Editing an antibody Fv against a Serratia ribonuclease domain

The starting design is an antibody Fv that rests both variable domains on a patch of loops and short strands in a ribonuclease domain-containing protein from Serratia. All structures and outcomes here are computed, and none has been checked by experiment.

Target: MPPKEMKELHKTVDNIKLNRPAYARDGIEFENSYRISPNSQRLDTGSGPYREWTVKTPGVGNRGTRRIVVDKATGKAYYSHDHYDSFIEIDLSGWK

Starting design: VH: QVQLQESGPGLVKPSETLSLTCTVSGFSISDYYLHWVRQAPGKGLEWLGVILNDIFTGYNTPFTSRLTISVDTSKNQFSLKLSSVTAADTAVYYCARATSDGDDHWGQGTLVTVSS VL: EIVLTQSPDFQSVTPKEKVTITCRASQSVDYDLHWYQQKPDQSPKLLIKHISTLASGIPSRFSGSGSGTDFTLTINSLEAEDAATYYCQQVISDITTFGQGTKLEIK

Predicted structure:
Amino acid sequence: MPPKEMKELHKTVDNIKLNRPAYARDGIEFENSYRISPNSQRLDTGSGPYREWTVKTPGVGNRGTRRIVVDKATGKAYYSHDHYDSFIEIDLSGWK
Amino acid sequence: QVQLQESGPGLVKPSETLSLTCTVSGFSISDYYLHWVRQAPGKGLEWLGVILNDIFTGYNTPFTSRLTISVDTSKNQFSLKLSSVTAADTAVYYCARATSDGDDHWGQGTLVTVSS
Amino acid sequence: EIVLTQSPDFQSVTPKEKVTITCRASQSVDYDLHWYQQKPDQSPKLLIKHISTLASGIPSRFSGSGSGTDFTLTINSLEAEDAATYYCQQVISDITTFGQGTKLEIK
Repeated sequence: MPPKEMKELHKTVDNIKLNRPAYARDGIEFENSYRISPNSQRLDTGSGPYREWTVKTPGVGNRGTRRIVVDKATGKAYYSHDHYDSFIEIDLSGWK
Repeated sequence: QVQLQESGPGLVKPSETLSLTCTVSGFSISDYYLHWVRQAPGKGLEWLGVILNDIFTGYNTPFTSRLTISVDTSKNQFSLKLSSVTAADTAVYYCARATSDGDDHWGQGTLVTVSS
Repeated sequence: EIVLTQSPDFQSVTPKEKVTITCRASQSVDYDLHWYQQKPDQSPKLLIKHISTLASGIPSRFSGSGSGTDFTLTINSLEAEDAATYYCQQVISDITTFGQGTKLEIK
């Protein structure tokens, strides 16, 4: 991940920990439904509720496509660069 | 059952403040973005602004100087105040709940007429 | 501000016909575009979310498609109860906007 993109990811993680929205709709309920196709990844439907947060795309003046989604039941977090088509689990526990 | 309901005076005089309350049930208002949308007679939907508890408030640009949205978590209510109204502010006012998948629940709407 | 322009503004339609409504955004909205249906004297109702996913309880005759800046709502076989005004909405910006609406009337 490029350094500028990693920096934005870390800023969003800090905002999540502080419950501090940077964009309108940060922290909003994420309904965990298919977005593009039946092949789009879906997070564990037996878990949640999920909340989404915007990760700034450098050079873009709106929310873009990048998000962190947090499972409020487990504390697990997931990163999507493609507007919820795919997710990578990320570790928030290292930021105390 | 998720429900939202607008209430307030149906008639407001020009130059005065329009004041509305949205009462919600079936969810905690502190957990959701809540917003106001209005619709002038025969016109389209116009987004006014949004609130998330005492953490975030955002207003549509034309309203930043006249609009205040606030929340009362003890009453499960949020409110709208629009100052210095004119006939152009005559509209049906809706409150709504937002999720990542759009605005899934709306109030029934309340008509506010600005007239002498 | 992102402007959404719908076409047409108004259409008189016959039951069982296929109806197509378009929404064009002044800049890309990615997948953050939703459609609402508003019947006369009623509140808006979420119809299609994220371009193409039907909201709960919406009949399969409705479909959505498009990408980027150009989006389409299709009613495959119009029914009388589909007479309503339809709005697209973008939520990619901090300031949400709606299209101006497309009114469908029967006949």

Numbering is sequential along each chain. Binder residues carry VH or VL, and those without a prefix are the target's.

VH covers the stretch from Pro21 to Arg35. VH Phe56 lies against Pro21, Tyr23 and Ala24, VH Tyr33 sits over Arg25, Asp26 and Ile28, and VH Ser100 pairs backbone to backbone with Glu29. VL reaches a second loop, where VL Ile92 hydrogen-bonds to the main chain of Arg63, while VL Asp32 forms a salt bridge with Arg67.

1. VH Phe56 to Leu with VL Asp32 to Gln is predicted to bind far worse. The variant cannot be placed reliably, so its contacts are unknown. It gives up the CDR-H2 ring beside Pro21 and the CDR-L1 charge facing Arg67, and either loss could matter.

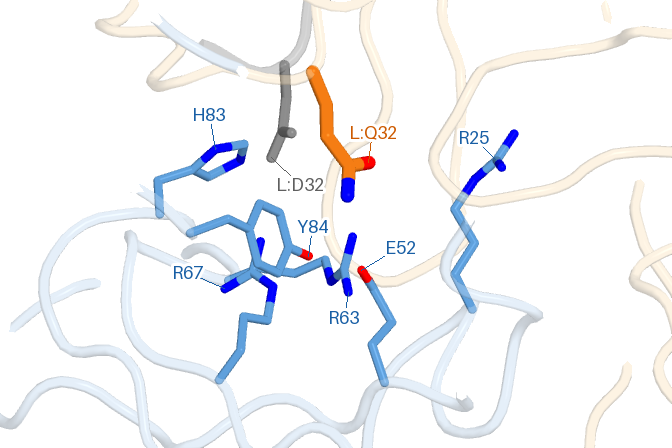
VL Asp32 to Gln laid onto the earlier pose near Arg63, Arg67 and His83, with the old side chain gray, the new one orange and target residues blue. Only one of the repeated predictions is pictured each time, with dashes for its possible hydrogen bonds; some don't hold up in repeat predictions, and the text doesn't count them.

2. VH Tyr33 to His outperforms the start by a wide margin in silico and is carried forward. This CDR-H1 residue still meets Arg25, Ile28 and the Asp26 backbone, and now also touches Gly27 and hydrogen-bonds to the Ala24 backbone. The smaller ring probably fits this turn better, although salt bridges to Arg25 and Glu31 disappear elsewhere.

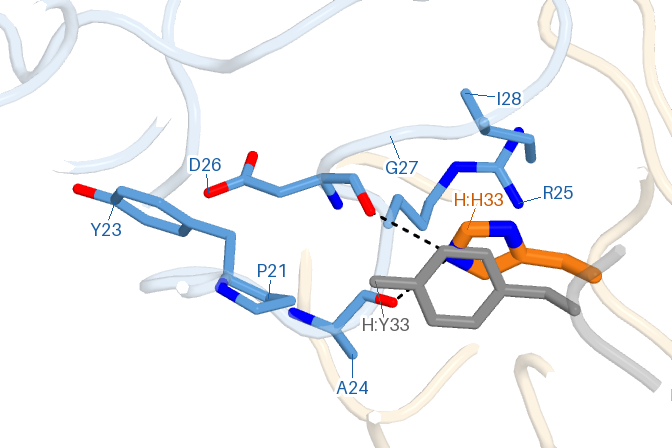
VH Tyr33 to His beside the target stretch from Ala24 to Ile28.

3. VH Asp31 to Ser leaves the prediction about level and is not kept. The salt bridge from CDR-H1 to Arg51 goes, while the hydrogen bond from the binder's backbone stays, suggesting that the charge adds little.

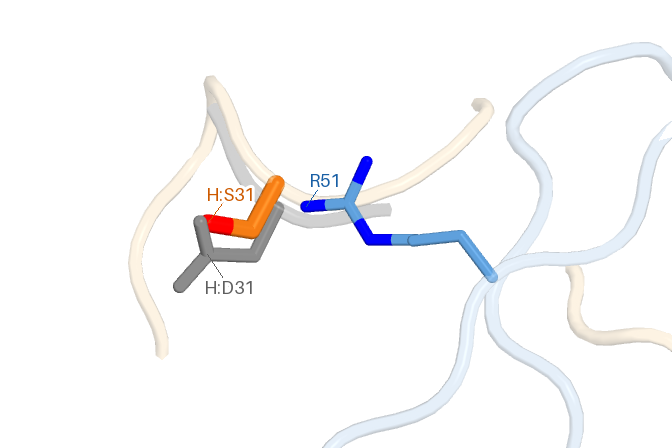
VH Asp31 to Ser next to Arg51.

4. VL Asp30 to Tyr with VL Thr53 to Gln is strongly favored by the calculation, and both edits are kept. In CDR-L1, aspartate reaches only Thr65, whereas the broad ring covers Gly64 too, and nearby VL Gln27 gains a hydrogen bond to Asn62. In CDR-L2, glutamine bonds to the backbone of Ser33 instead of Arg35. This variant alone cannot divide the credit.

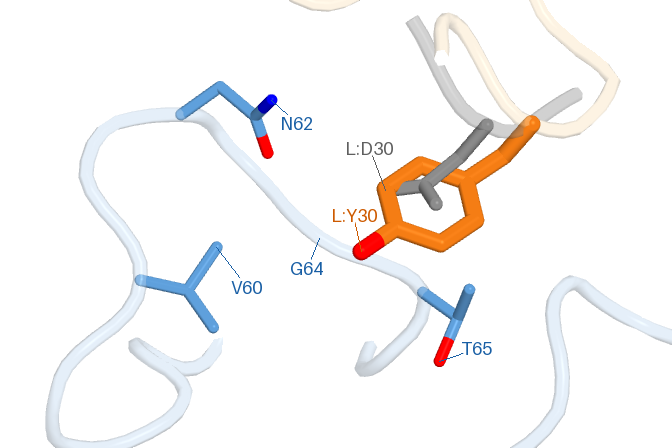
VL Asp30 to Tyr with Asn62, Gly64 and Thr65.

5. VH Ala98 to Met with VH Ser100 to Asn is expected to hurt badly. No dependable complex emerges. In the best design so far, the CDR-H3 alanine grazes Ile28 and the serine hydrogen-bonds to the main chain of Glu29 and Glu31. Such a close approach may leave little room for larger side chains.

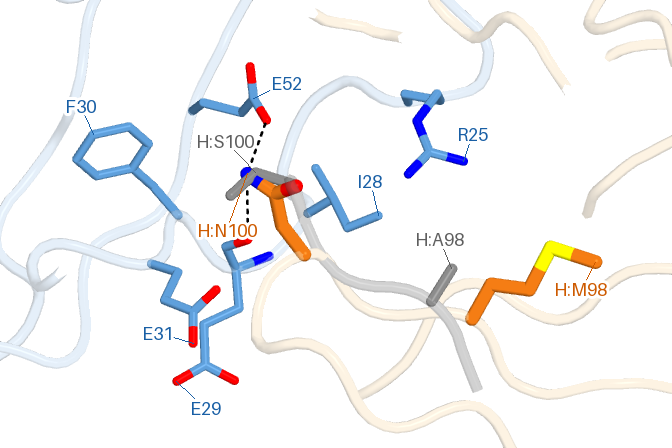
VH Ser100 to Asn and VH Ala98 to Met along Ile28 to Glu31.

6. VL Ile92 to Tyr underperforms severely in silico. Like isoleucine, the tyrosine in CDR-L3 lies along Asn62, Arg63 and Gly64, and it even adds hydrogen bonds. Its neighbors lose out, however: VL Gln27 releases Asn62, VL Tyr30 leaves Gly64, and VL Asp32 loses a salt bridge to Arg63. The bulky ring seems to disturb the fit around this loop.

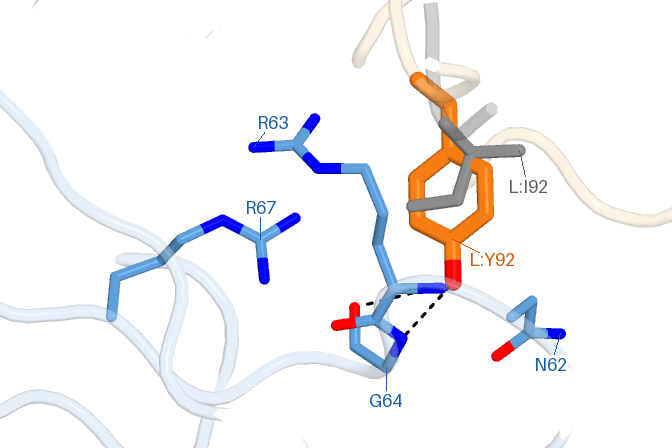
VL Ile92 to Tyr beside Asn62, Arg63 and Gly64.

7. With VL Tyr30 to Asn, the design is predicted to bind worse. Asparagine holds Thr65 but not Gly64, the VL Gln27 bond to Asn62 goes, and VL Ile92 sits less snugly. This isolated edit suggests that the ring both covers the loop and steadies its neighbors.

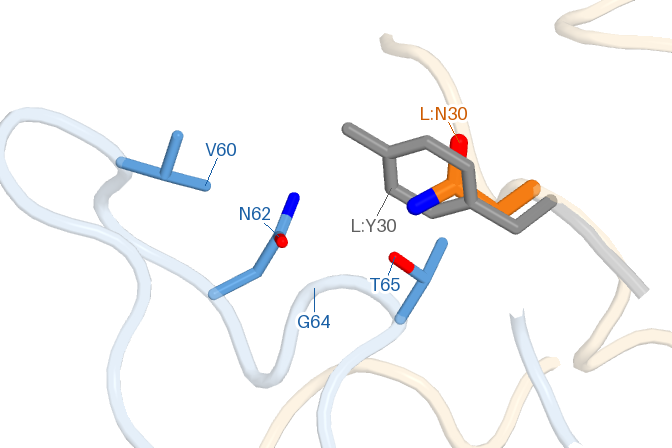
VL Tyr30 to Asn near Asn62, Gly64 and Thr65.

8. VH Asp31 to Asn, VL Tyr31 to Phe and VL Asp94 to Ile are together heavily disfavored by the calculation. The binding geometry becomes uncertain. Since VH position 31 tolerates serine, suspicion falls on VL, which loses a hydroxyl near Ile36 and His83 and the carboxylate that bonds to the Ala24 backbone.

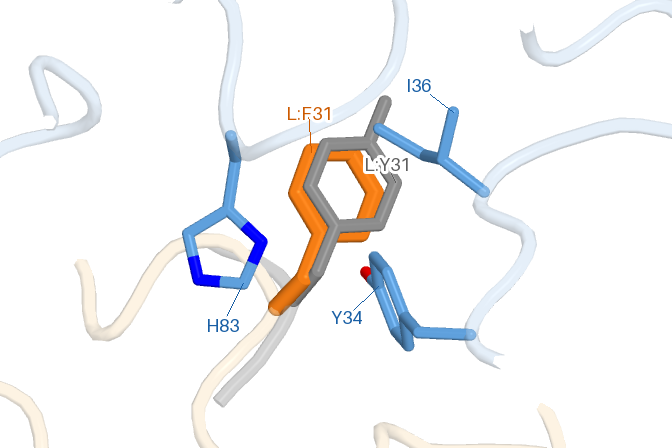
VL Tyr31 to Phe with Tyr34, Ile36 and His83.

9. Combining VL Ser28 to Leu, VL His50 to Asn and VL Ile92 to Ser is expected to hurt greatly. The leucine's backbone bonds to Asn62, and the asparagine keeps the CDR-L2 contact with Tyr34. Serine preserves the main-chain bond to Arg63 but no longer nestles against Arg63 and Gly64. That lost nonpolar surface is a plausible cause, though not an isolated one.

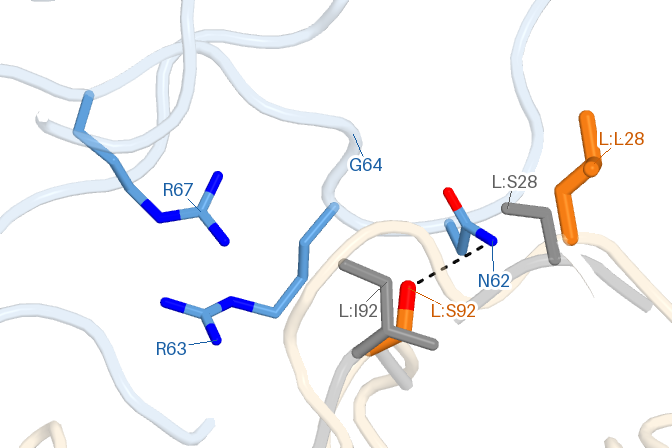
VL Ile92 to Ser and VL Ser28 to Leu around Asn62, Arg63 and Gly64.

10. The variant with VH Val50 to Ala, VH Thr99 to Ile and VL Tyr31 to Arg underperforms in silico. Alanine gives up a glancing contact with Ala24, while isoleucine reproduces the threonine's contacts with Arg25, Glu29 and Glu31. Arginine retains His83 but loses Ile36, a nonpolar side chain that probably prefers an aromatic partner. Any of these edits may contribute.

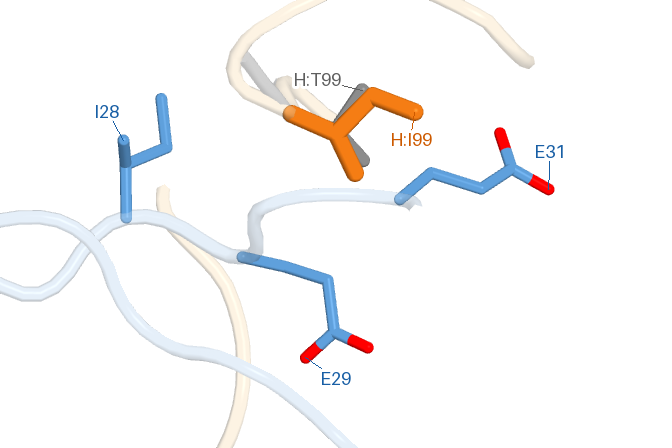
VH Thr99 to Ile beside Ile28, Glu29 and Glu31.

11. VH Phe56 to Glu, VH Ser100 to Arg and VL Ile92 to Trp give a variant predicted to bind far worse. There is no trustworthy placement to inspect. Judging from the earlier pose, the edits put a charge beside nonpolar Pro21 and Ala24 and add bulk where both CDR3 loops meet the target's main chain.

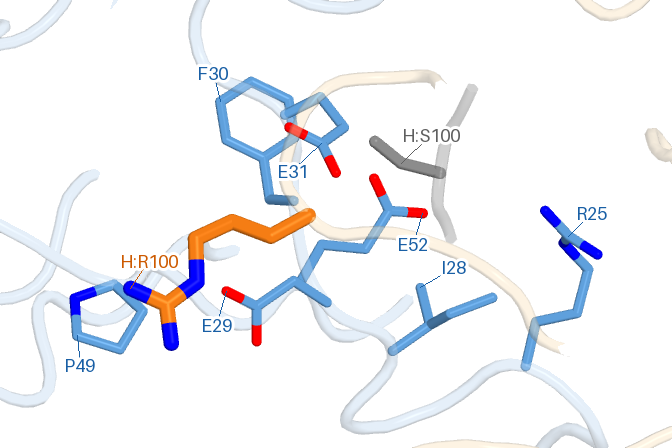
VH Ser100 to Arg laid onto the earlier pose among Glu29, Phe30, Glu31 and Glu52.

12. On its own, VH Phe56 to Arg is disfavored by the calculation. The ring's contact with Pro21 and Ala24 gives way to a hydrogen bond to the Pro21 backbone. VH Leu52 now touches both residues, apparently without making up the loss, so this patch seems to prefer a nonpolar face at VH position 56.

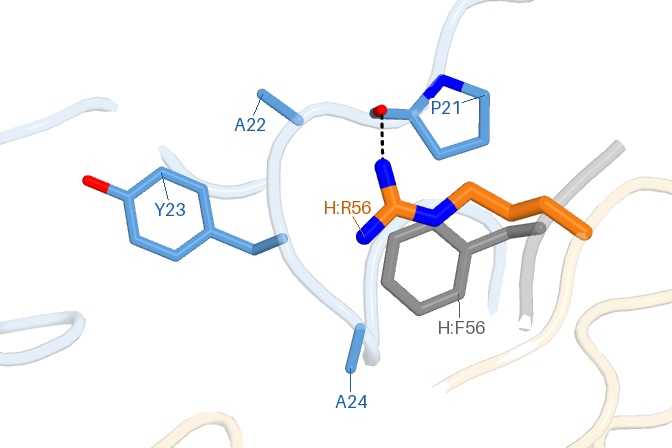
VH Phe56 to Arg by Pro21, Ala22, Tyr23 and Ala24.

13. VH His33 to Met, VH Thr99 to Asn and VL Lys49 to Ser together underperform by a large margin in silico. Methionine touches Pro21, Ala24 and Ile28 but lacks the histidine's hydrogen bonds and its fit against Arg25 and Gly27. Asparagine bonds to Glu31 while losing the backbone link to Arg25, and the framework serine drops only a faint contact with Ser33. A poorer fit around Arg25 may be responsible, despite a regained salt bridge from VH Asp103.

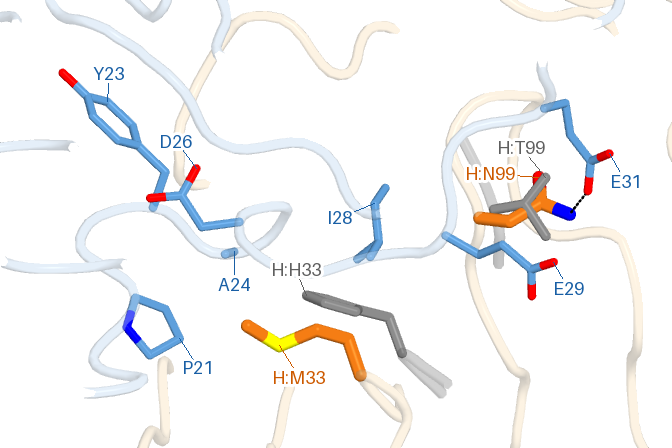
VH His33 to Met and VH Thr99 to Asn with Ala24, Ile28, Glu29 and Glu31.

14. VL Tyr30 to Asp with VL Asp32 to Glu is expected to hurt. Glutamate keeps the salt bridges to Arg63 and Arg67 and the hydrogen bond to His83. Removing the tyrosine again comes with loss of the Gly64 contact and the VL Gln27 bond to Asn62, as in variant 7, making that edit the likelier cause.

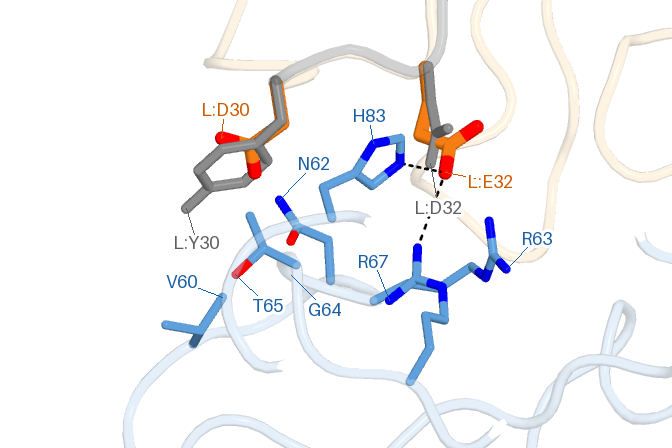
VL Asp32 to Glu and VL Tyr30 to Asp near Arg63, Gly64, Thr65 and Arg67.

15. After VH Ser100 to Glu and VL Asp94 to Asn, the design is predicted to bind much worse. Its position on the target is unresolved. Glutamate would bring bulk and negative charge near Glu29, Glu31 and Glu52, while asparagine might alter the bond to the Ala24 backbone. The effects cannot be separated.

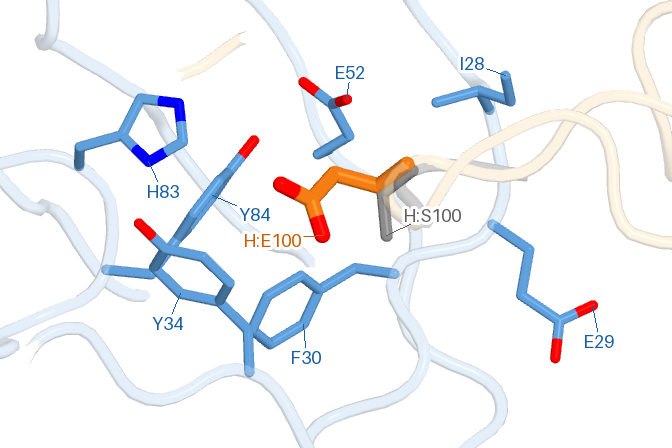
VH Ser100 to Glu near Glu29, Phe30 and Glu52.

16. The set of VH Gly58 to Tyr, VL Asp32 to Glu and VL Val91 to Thr is favored by the calculation and becomes the best design so far. Where glycine makes no lasting contact, tyrosine extends CDR-H2 over Tyr23 and Ala24, though VH Phe56 leaves Ala24. Glutamate keeps the bridges to Arg63 and Arg67 despite nearing Glu52, and threonine matches the valine's contacts with Arg25 and Arg63. The added ring is an appealing explanation, but it is not tested alone.

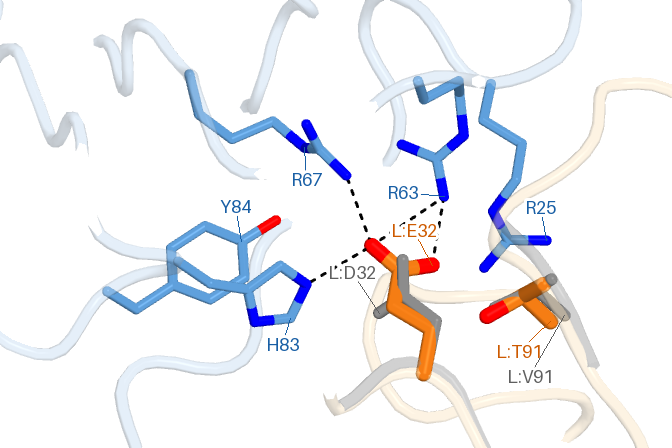
VL Asp32 to Glu and VL Val91 to Thr with Arg25, Arg63, Arg67 and His83.

17. VH His33 to Phe with VH Leu52 to Val performs about the same in silico and is not adopted. Phenylalanine covers Arg25, Gly27 and Ile28 without the histidine's hydrogen bonds, and valine still meets Pro21. Unless the edits offset each other, ring shape matters more here than those bonds.

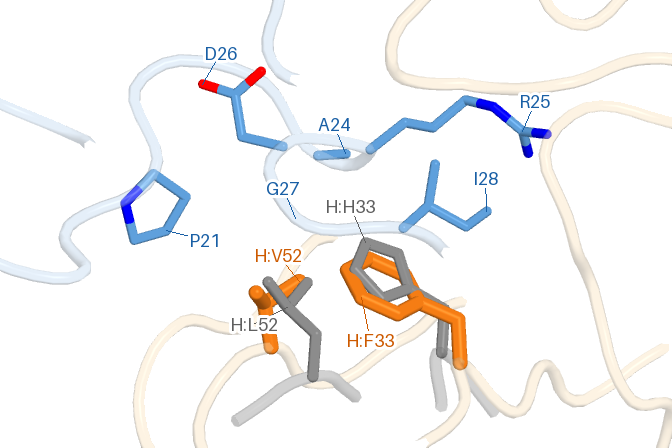
VH His33 to Phe and VH Leu52 to Val beside Pro21, Arg25, Gly27 and Ile28.

18. VH Asp31 to Glu is expected to make little difference, so aspartate stays. Both bond to Arg51 through their own backbone, which probably explains the indifference to side chain.

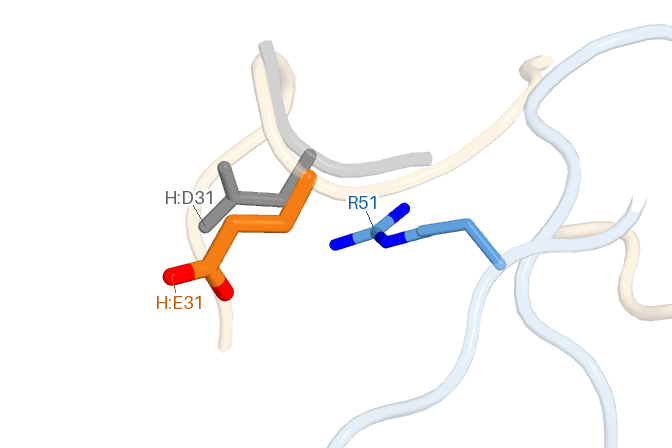
VH Asp31 to Glu next to Arg51.

The overall best is variant 16, which has a confidently modelled interface and is predicted to bind far better than the start. It carries VH Tyr33 to His, VH Gly58 to Tyr, VL Asp30 to Tyr, VL Asp32 to Glu, VL Thr53 to Gln and VL Val91 to Thr.

Final design: VH: QVQLQESGPGLVKPSETLSLTCTVSGFSISDYHLHWVRQAPGKGLEWLGVILNDIFTYYNTPFTSRLTISVDTSKNQFSLKLSSVTAADTAVYYCARATSDGDDHWGQGTLVTVSS VL: EIVLTQSPDFQSVTPKEKVTITCRASQSVYYELHWYQQKPDQSPKLLIKHISQLASGIPSRFSGSGSGTDFTLTINSLEAEDAATYYCQQTISDITTFGQGTKLEIK

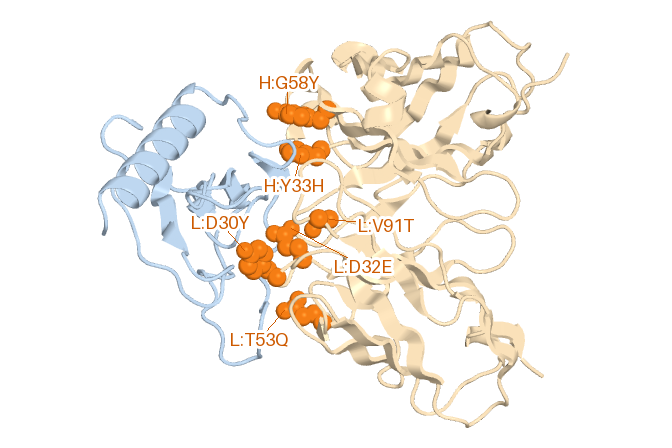
The final complex, with the target pale blue, the binder pale orange and side chains that differ from the start as orange spheres.

On the VH side, the predictions favor rings laid against the stretch from Pro21 to Ile28. VH position 33 does best with a compact ring, histidine or apparently phenylalanine, rather than tyrosine. VH Phe56 suits Pro21, and VH Tyr58 over Tyr23 and Ala24 belongs to the best combination. VH Ser100 is best left small where it meets the Glu29 strand: every larger replacement fares very poorly, although always alongside other edits. VH position 31 accepts aspartate, serine or glutamate.

On the VL side, the predictions favor VL Tyr30 over Gly64 and Thr65, a medium-sized nonpolar VL Ile92 along Asn62 to Gly64, and an acid of either length at VL position 32 facing Arg63 and Arg67. They also lean toward keeping VL Tyr31 and VL Asp94, on the weaker evidence of combined edits. They argue against a charge at VH position 56, a small polar residue at VL position 30 and a large aromatic at VL position 92, even when the replacement offers new hydrogen bonds.